Student: How does an antibody grip a surface where acidic side chains, which favor water, lie among greasy ones that avoid it? My example is a DUF1380 domain-containing protein from Enterobacterales.

Target: MYGTVKEIIAHLSQYKNQDEQIGTIIWHSDDVKAAVQDFNNEEISDEIARDALKHAISSHDANYGITHETLVCAAEFVIEERKKA

Starting antibody Fv: VH: EVQLLESGGGLVQPGGSLRLSCAASGFTFSNYKMSWVRQAPGKGLEWVSSISSRGNYIYYADSVKGRFTISRDNSKNTLYLQMNSLRAEDTAVYYCARSSNSKDRAAFAMAVWGQGTTVTVSS VL: QAVLTQPASLSASPGASASLTCTLRSGINVGGFSIYWYQQKPGSPPQYLLRYSMFGLKQQGSGVPSRFSGSKDASANAGILLISGLQSEDEADYYCMILIRDAKVFGGGTKLTVL

Folding the sequences together gives this model.
Amino acid sequence: MYGTVKEIIAHLSQYKNQDEQIGTIIWHSDDVKAAVQDFNNEEISDEIARDALKHAISSHDANYGITHETLVCAAEFVIEERKKA
Amino acid sequence: EVQLLESGGGLVQPGGSLRLSCAASGFTFSNYKMSWVRQAPGKGLEWVSSISSRGNYIYYADSVKGRFTISRDNSKNTLYLQMNSLRAEDTAVYYCARSSNSKDRAAFAMAVWGQGTTVTVSS
Amino acid sequence: QAVLTQPASLSASPGASASLTCTLRSGINVGGFSIYWYQQKPGSPPQYLLRYSMFGLKQQGSGVPSRFSGSKDASANAGILLISGLQSEDEADYYCMILIRDAKVFGGGTKLTVL
């Protein structure tokens, strides 16, 4: 699920049983920026980082999850797609 | 001009220890993820271990966990592999490898390789 | 049970094309993985060729000719290295690699012979 903190809170508030135990893994656009800096030695904009995070969340393999490679590859993809615009 | 030079290989008996070094030159060592990859005689490539540019992320192949320790000294531009409890199956050429840079945009690739150092574990 | 399977050998003529396959084990879908390719000539360390990313972006290694290209065959659950216009210097061992949860996993390698 990708959205603002407010949007995610609104979605979680719709759970019928608010005492149900759930587990979550939370990625932030700053995690994308850090991974791209650490692995590509490249600084990217906040807008690119947000678009990359959205792409990674929507397009990853659920059996293997999101890794640093996923975040970096999503950023590379978004950058290349923007060159076509 | 970019160079990686491995050293410290040799003949050792099972259960013994060796420490490999990889001297780096021609680039800013502290900017790059580093890896060890080995190749047994007549066999394919096997990844051994990787360490992030600052040393804060360290990864091992299951076959070496608990026996091998990767480290780096960014002030000396040197990568290390401490190998303990050596076994016959650890016999291989050990390569030091550097990640690619942002120009290649393939950060998880091992873009620059040394010539390797030979480790032989034999009775 | 190997994670990545490559044919042991492949032969092709100069000027032809060679298609090198890297098949992922059943239960691992090629669509979710970046496929990295390496060339190794006898007596030399490996050299990085290219990557076909998990999102379909192709990235050539420095100095690698455009006649080397990567792709995927979803029906075969495989990464593909295509070498067109084969030259004698393309005779080498070729390894594919993927990352699984930050572990790097190589295929067994394919010896390409150019005759």

Tutor: It has to accommodate both. Every structure and outcome here comes from computation rather than experiment. Numbering is sequential along each chain, and "the template" means the best design so far.

Student: Heavy-chain N31 grazes target N41, while heavy-chain R105 salt-bridges target E42 and E80. How does N31->D with R105->F compare with the template?

Tutor: Its predicted affinity matches closely, so the template stays. D31 still grazes, and F105 finds no steady partner. The salt bridges may be worth little overall.

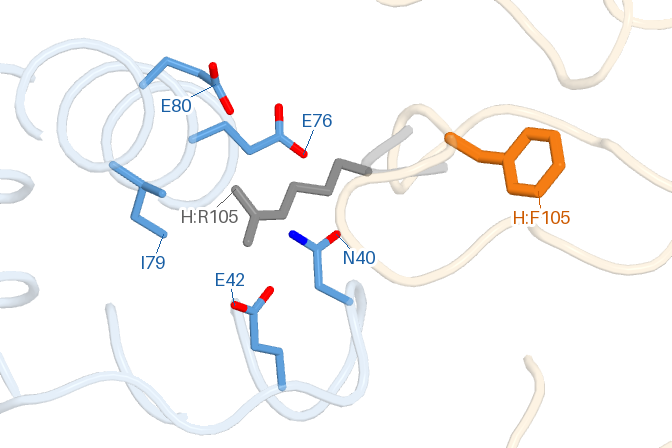
Heavy-chain R105->F, old side chain gray and new orange, with target E42, E76, I79 and E80 in blue. Dashes in these pictures mark polar contacts in a single prediction; the text counts only contacts that most of the models share.

Student: Heavy-chain R54 and G55 lack steady contacts, N101 brushes target N40, and R105 has its bridges. True or false: R54->K, G55->R, N101->G and R105->F together weaken binding.

Tutor: False, predicted binding is far stronger, and this mutant becomes the template. K54 salt-bridges target D38, while R55 stays free. F105 now lies against target N40, V72, E76 and I79, its backbone hydrogen-bonding to N40. Flexible G101 may let the loop seat the ring, though no mutation is isolated.

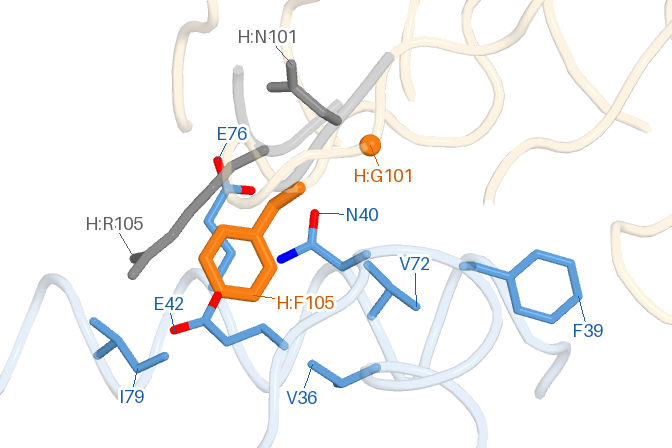
Heavy-chain R105->F and N101->G, with target N40, V72, E76 and I79.

Student: Heavy-chain K54 pairs with target D38 and light-chain R51 with target E76; light-chain S34 and L99 contact target E69. Would heavy-chain K54->N with light-chain S34->G, R51->Y and L99->I cost binding?

Tutor: Yes, much is predicted to be lost. No reliable pose emerges, but removing two positive charges and a hydrogen-bonding serine plausibly leaves target acids unpartnered.

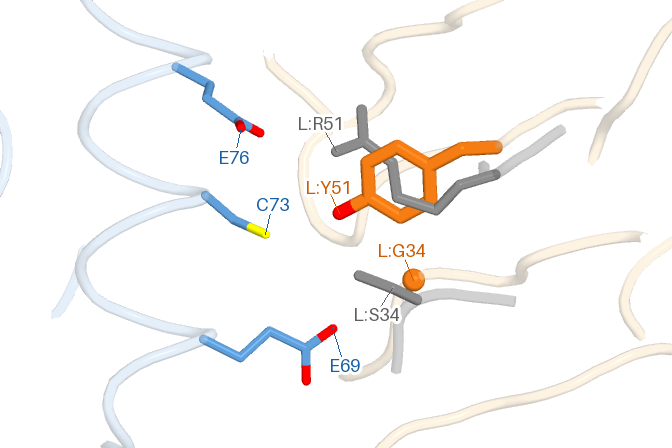
Light-chain R51->Y and S34->G, with target E69, C73 and E76.

Student: Heavy-chain F105 covers target V72 and I79, and light-chain G27 skims target N63 and Y64. Do F105->T and G27->S hurt?

Tutor: Yes, they badly hurt modelled binding. S27 still skims target Y64, but T105 holds nothing steadily. Threonine is probably too short to replace the ring.

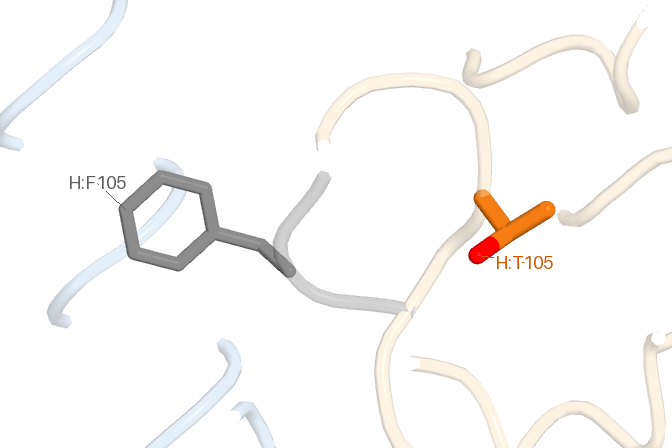
Heavy-chain F105->T, with the old binder laid onto the new pose.

Student: Heavy-chain Y57 rests on target F39 and H68, and light-chain F55 on target H55, S59, C73, A74 and F77. Evaluate heavy-chain Y57->D and S102->R with light-chain S53->T and F55->I, where both serines make only glancing contact.

Tutor: A far worse binder, by prediction, with no dependable pose to explain it. Losing both aromatic rings is a plausible cause.

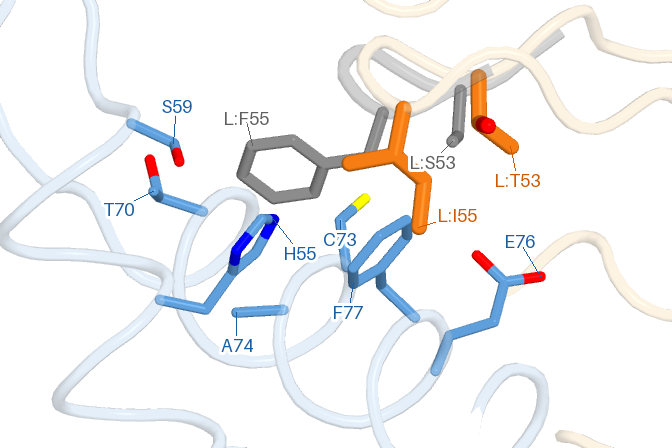
Light-chain F55->I and S53->T, laid onto the earlier pose, with target H55, C73 and F77.

Student: Heavy-chain N31 hydrogen-bonds through its backbone to target N41, and heavy-chain G101 brushes target F39 through N41. Heavy-chain N56 and light-chain A103 lack steady partners. How does a mutant with N31->D, N56->G, G101->N and A103->R compare?

Tutor: It falls far short of the template's predicted affinity. D31 rests on target N41 without that bond, and heavy-chain F105 loses target N40 and V72. That fits the idea that glycine helps seat the ring.

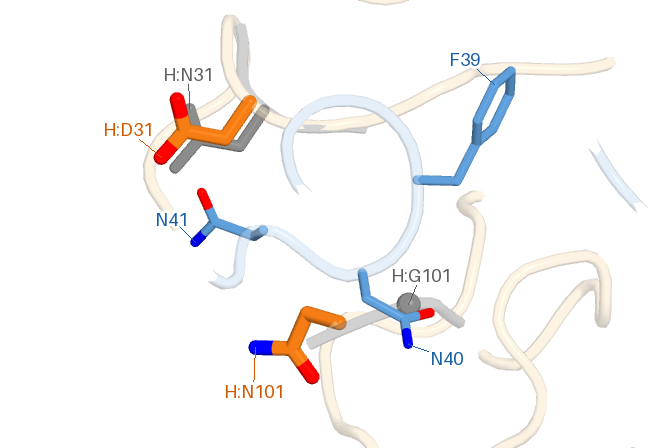
Heavy-chain N31->D and G101->N, with target F39, N40 and N41.

Student: True or false: heavy-chain N31->H and G101->Y, at those same positions beside target N41, weaken binding.

Tutor: True, it is computed to be far weaker. Both new residues only graze N41. Heavy-chain S102 gains contacts, but F105 loses target V72 and its bond to target N40, suggesting that added bulk rearranges the loop.

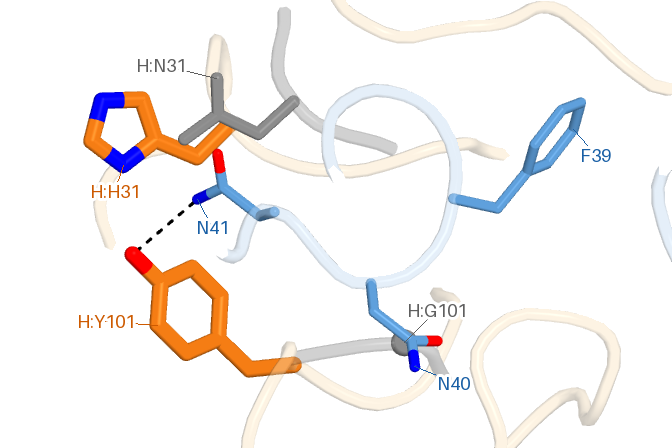
Heavy-chain G101->Y and N31->H, with target F39, N40 and N41.

Student: Heavy-chain Y57 touches target F39 and H68, and the heavy-chain D104 backbone bonds to target N40. True or false: Y57->W with D104->L would cost binding.

Tutor: True, predicted binding drops. W57 has no steady contact, and L104 merely brushes target E76. A new backbone bond from heavy-chain S102 to target N40 apparently cannot compensate.

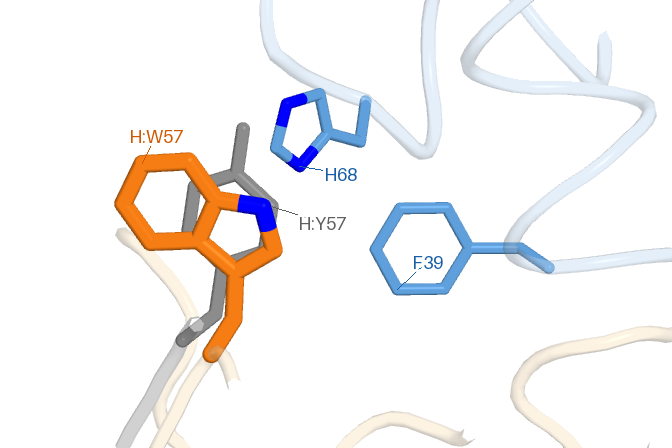
Heavy-chain Y57->W, with target F39 and H68.

Student: Heavy-chain N31 bonds to target N41, and heavy-chain F105 spans target N40, V72, E76 and I79. Do N31->D and F105->L hurt?

Tutor: Yes, severely, in the prediction. D31 still hydrogen-bonds to N41, but L105 keeps only E76. Leucine probably cannot cover the patch as a flat ring does.

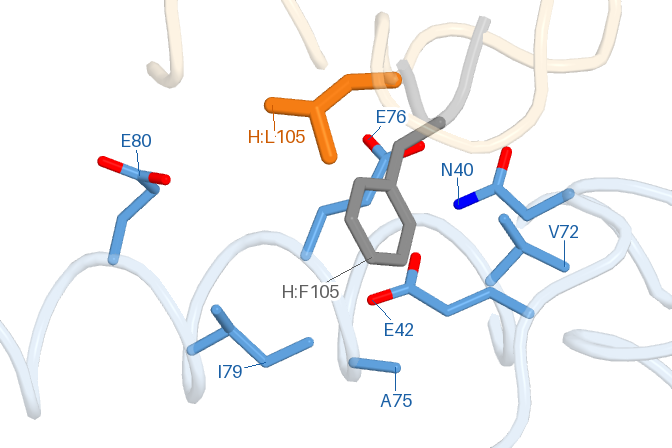
Heavy-chain F105->L, with target N40, V72, E76 and I79.

Student: Evaluate heavy-chain Y57->W with S102->K. The tyrosine lies on target F39 and H68, and the serine skims target N40 and N41.

Tutor: A far worse predicted binder. W57 keeps only H68, K102 still skims, and heavy-chain F105 loses target N40 and V72. Either larger side chain might displace the loop.

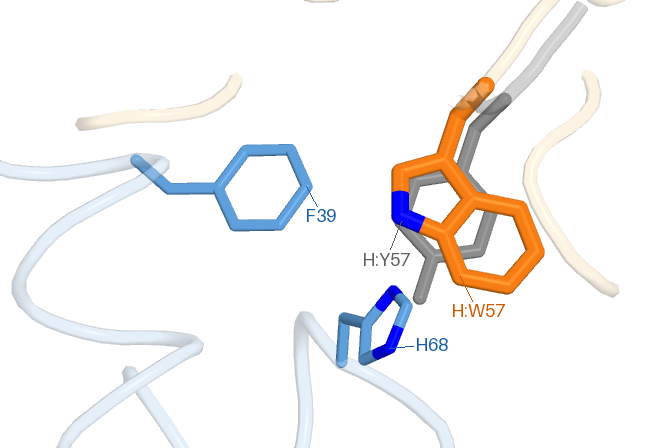
Heavy-chain Y57->W, shown with target F39 and H68.

Student: Heavy-chain S102 and F105 border target N40. Light-chain M54 touches target E69, T70 and C73, and light-chain L99 also meets E69. How do S102->Q, F105->W, M54->T and L99->K together compare with the template?

Tutor: They fall far short in expected affinity. Without a trustworthy pose, contacts cannot say why.

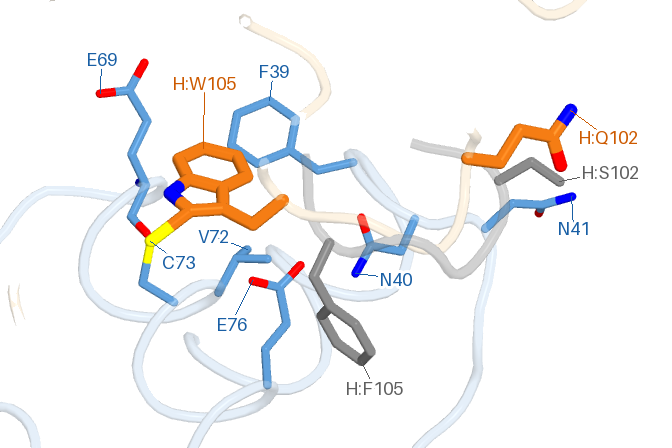
Heavy-chain F105->W and S102->Q, with target N40, N41, V72 and E76.

Student: Heavy-chain K33 hardly reaches target F39, while heavy-chain Y57 contacts both it and target H68. True or false: K33->L with Y57->N weakens binding.

Tutor: False, predicted binding strengthens, and this becomes the template. Heavy-chain L33, N57 and S52 all close around target F39. Leucine probably suits that ring better than charged lysine, and the smaller asparagine may make room, but their effects are not separated.

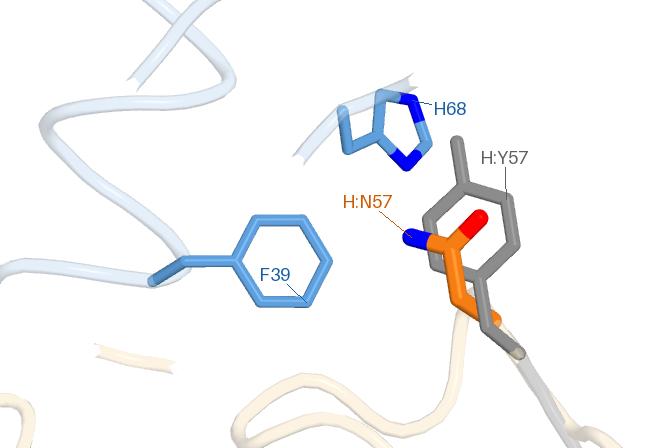
Heavy-chain Y57->N, with target F39 and H68.

Student: Heavy-chain L33 and N57 now touch target F39, heavy-chain K103 shares a backbone bond with target N40, and light-chain R101 lies on target Y64. Would L33->Y, N57->D, K103->D and R101->F cost binding?

Tutor: Yes, modelled binding falls. Contacts with target F39 and Y64 persist, but D103 loses the backbone bond and D57 sits near target D38. Charge repulsion likely contributes.

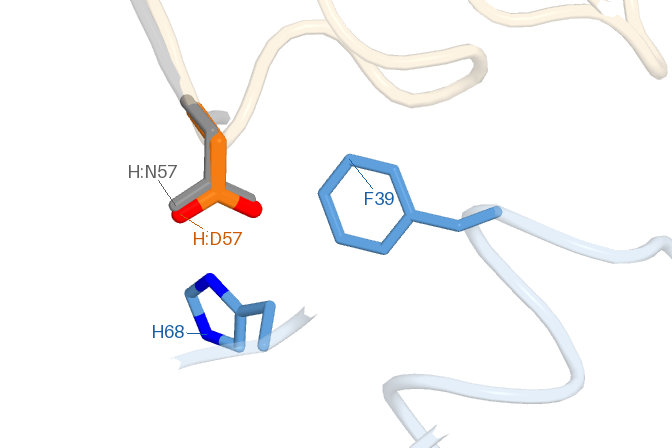
Heavy-chain N57->D, with target F39 and H68.

Student: Heavy-chain Y59 hydrogen-bonds to target H68, and light-chain F55 covers the patch around target C73. Do Y59->M and F55->L hurt?

Tutor: Yes, they hurt predicted binding. M59 loses the bond, and L55 retains only target A74 and F77. New hydrogen bonds to target D38 seem insufficient to offset this.

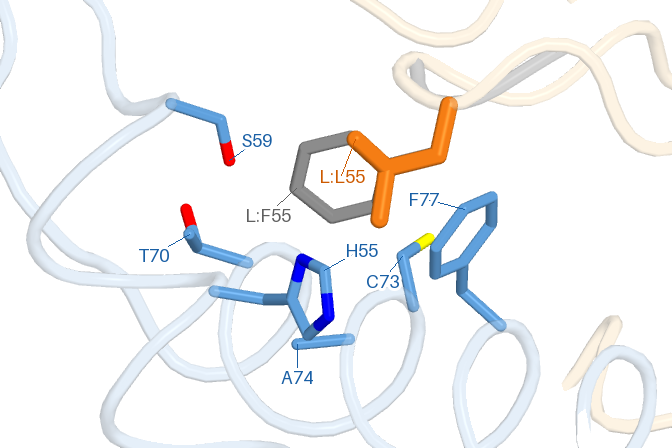
Light-chain F55->L, with target H55, S59, C73, A74 and F77.

Student: Heavy-chain N57 touches target F39, heavy-chain G101 brushes it, and heavy-chain F105 now also reaches target E42 and A75. Light-chain K104 has no steady partner. Evaluate N57->W, G101->N, F105->L and K104->G.

Tutor: A worse binder, as computed. W57 reaches target F39 and H68, but L105 only grazes target N40 and E76. The lost packing probably outweighs the gain.

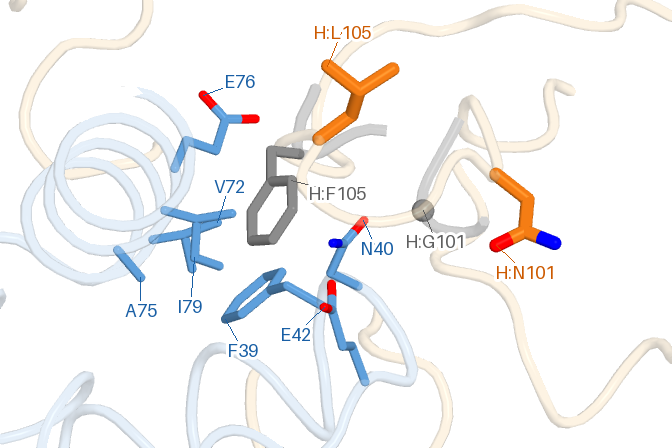
Heavy-chain F105->L and G101->N, with target N40, V72, E76 and I79.

Student: Heavy-chain F105 occupies that same patch, and light-chain Y36 hydrogen-bonds to target E69. How does F105->L with Y36->K compare?

Tutor: It falls far below the template in predicted affinity. K36 salt-bridges target E69, but light-chain S34 loses its bond there, and L105 keeps only target N40 and E76. A new charge pair apparently cannot repay those losses.

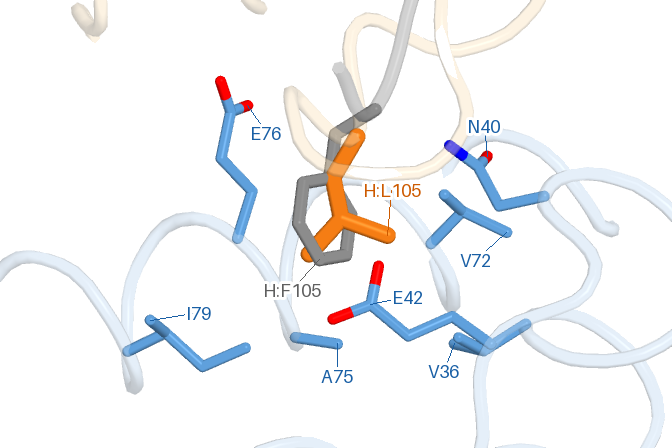
Heavy-chain F105->L, with target N40, V72, A75, E76 and I79.

Student: Which design comes out best overall?

Tutor: The one with heavy-chain R54->K, G55->R, N101->G and R105->F, followed by K33->L and Y57->N. It is predicted to bind far better than the start, with moderate confidence in the modelled interface.

Its sequence: VH: EVQLLESGGGLVQPGGSLRLSCAASGFTFSNYLMSWVRQAPGKGLEWVSSISSKRNNIYYADSVKGRFTISRDNSKNTLYLQMNSLRAEDTAVYYCARSSGSKDFAAFAMAVWGQGTTVTVSS VL: QAVLTQPASLSASPGASASLTCTLRSGINVGGFSIYWYQQKPGSPPQYLLRYSMFGLKQQGSGVPSRFSGSKDASANAGILLISGLQSEDEADYYCMILIRDAKVFGGGTKLTVL

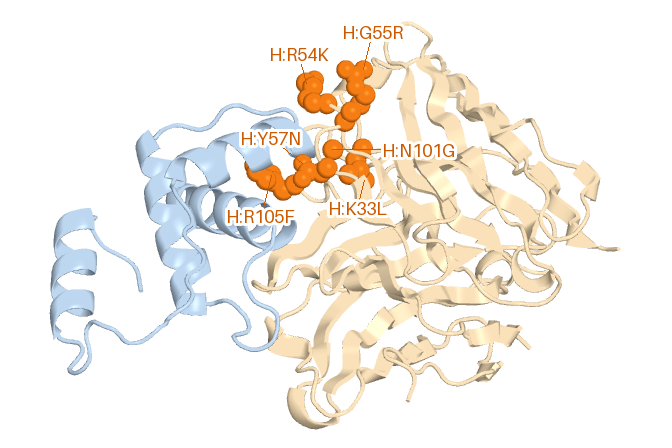
The final complex, target pale blue and binder pale orange, with side chains that differ from the start as orange spheres.

Student: So what does this target want from a binder?

Tutor: The predictions favor phenylalanine at heavy-chain 105, over target V72, A75 and I79, with glycine at heavy-chain 101. Around target F39 they favor heavy-chain leucine at 33 and compact, neutral asparagine at 57, while heavy-chain Y59 bonds to target H68.

They also favor keeping light-chain F55 as an aromatic cover for target C73 and F77, light-chain S34 and Y36 as hydroxyl partners for target E69, and light-chain R51 opposite target E76.

They disfavor replacing either phenylalanine, enlarging heavy-chain 101, or placing an acid beside target D38. Since the mutations come in groups, each of these preferences is an inference.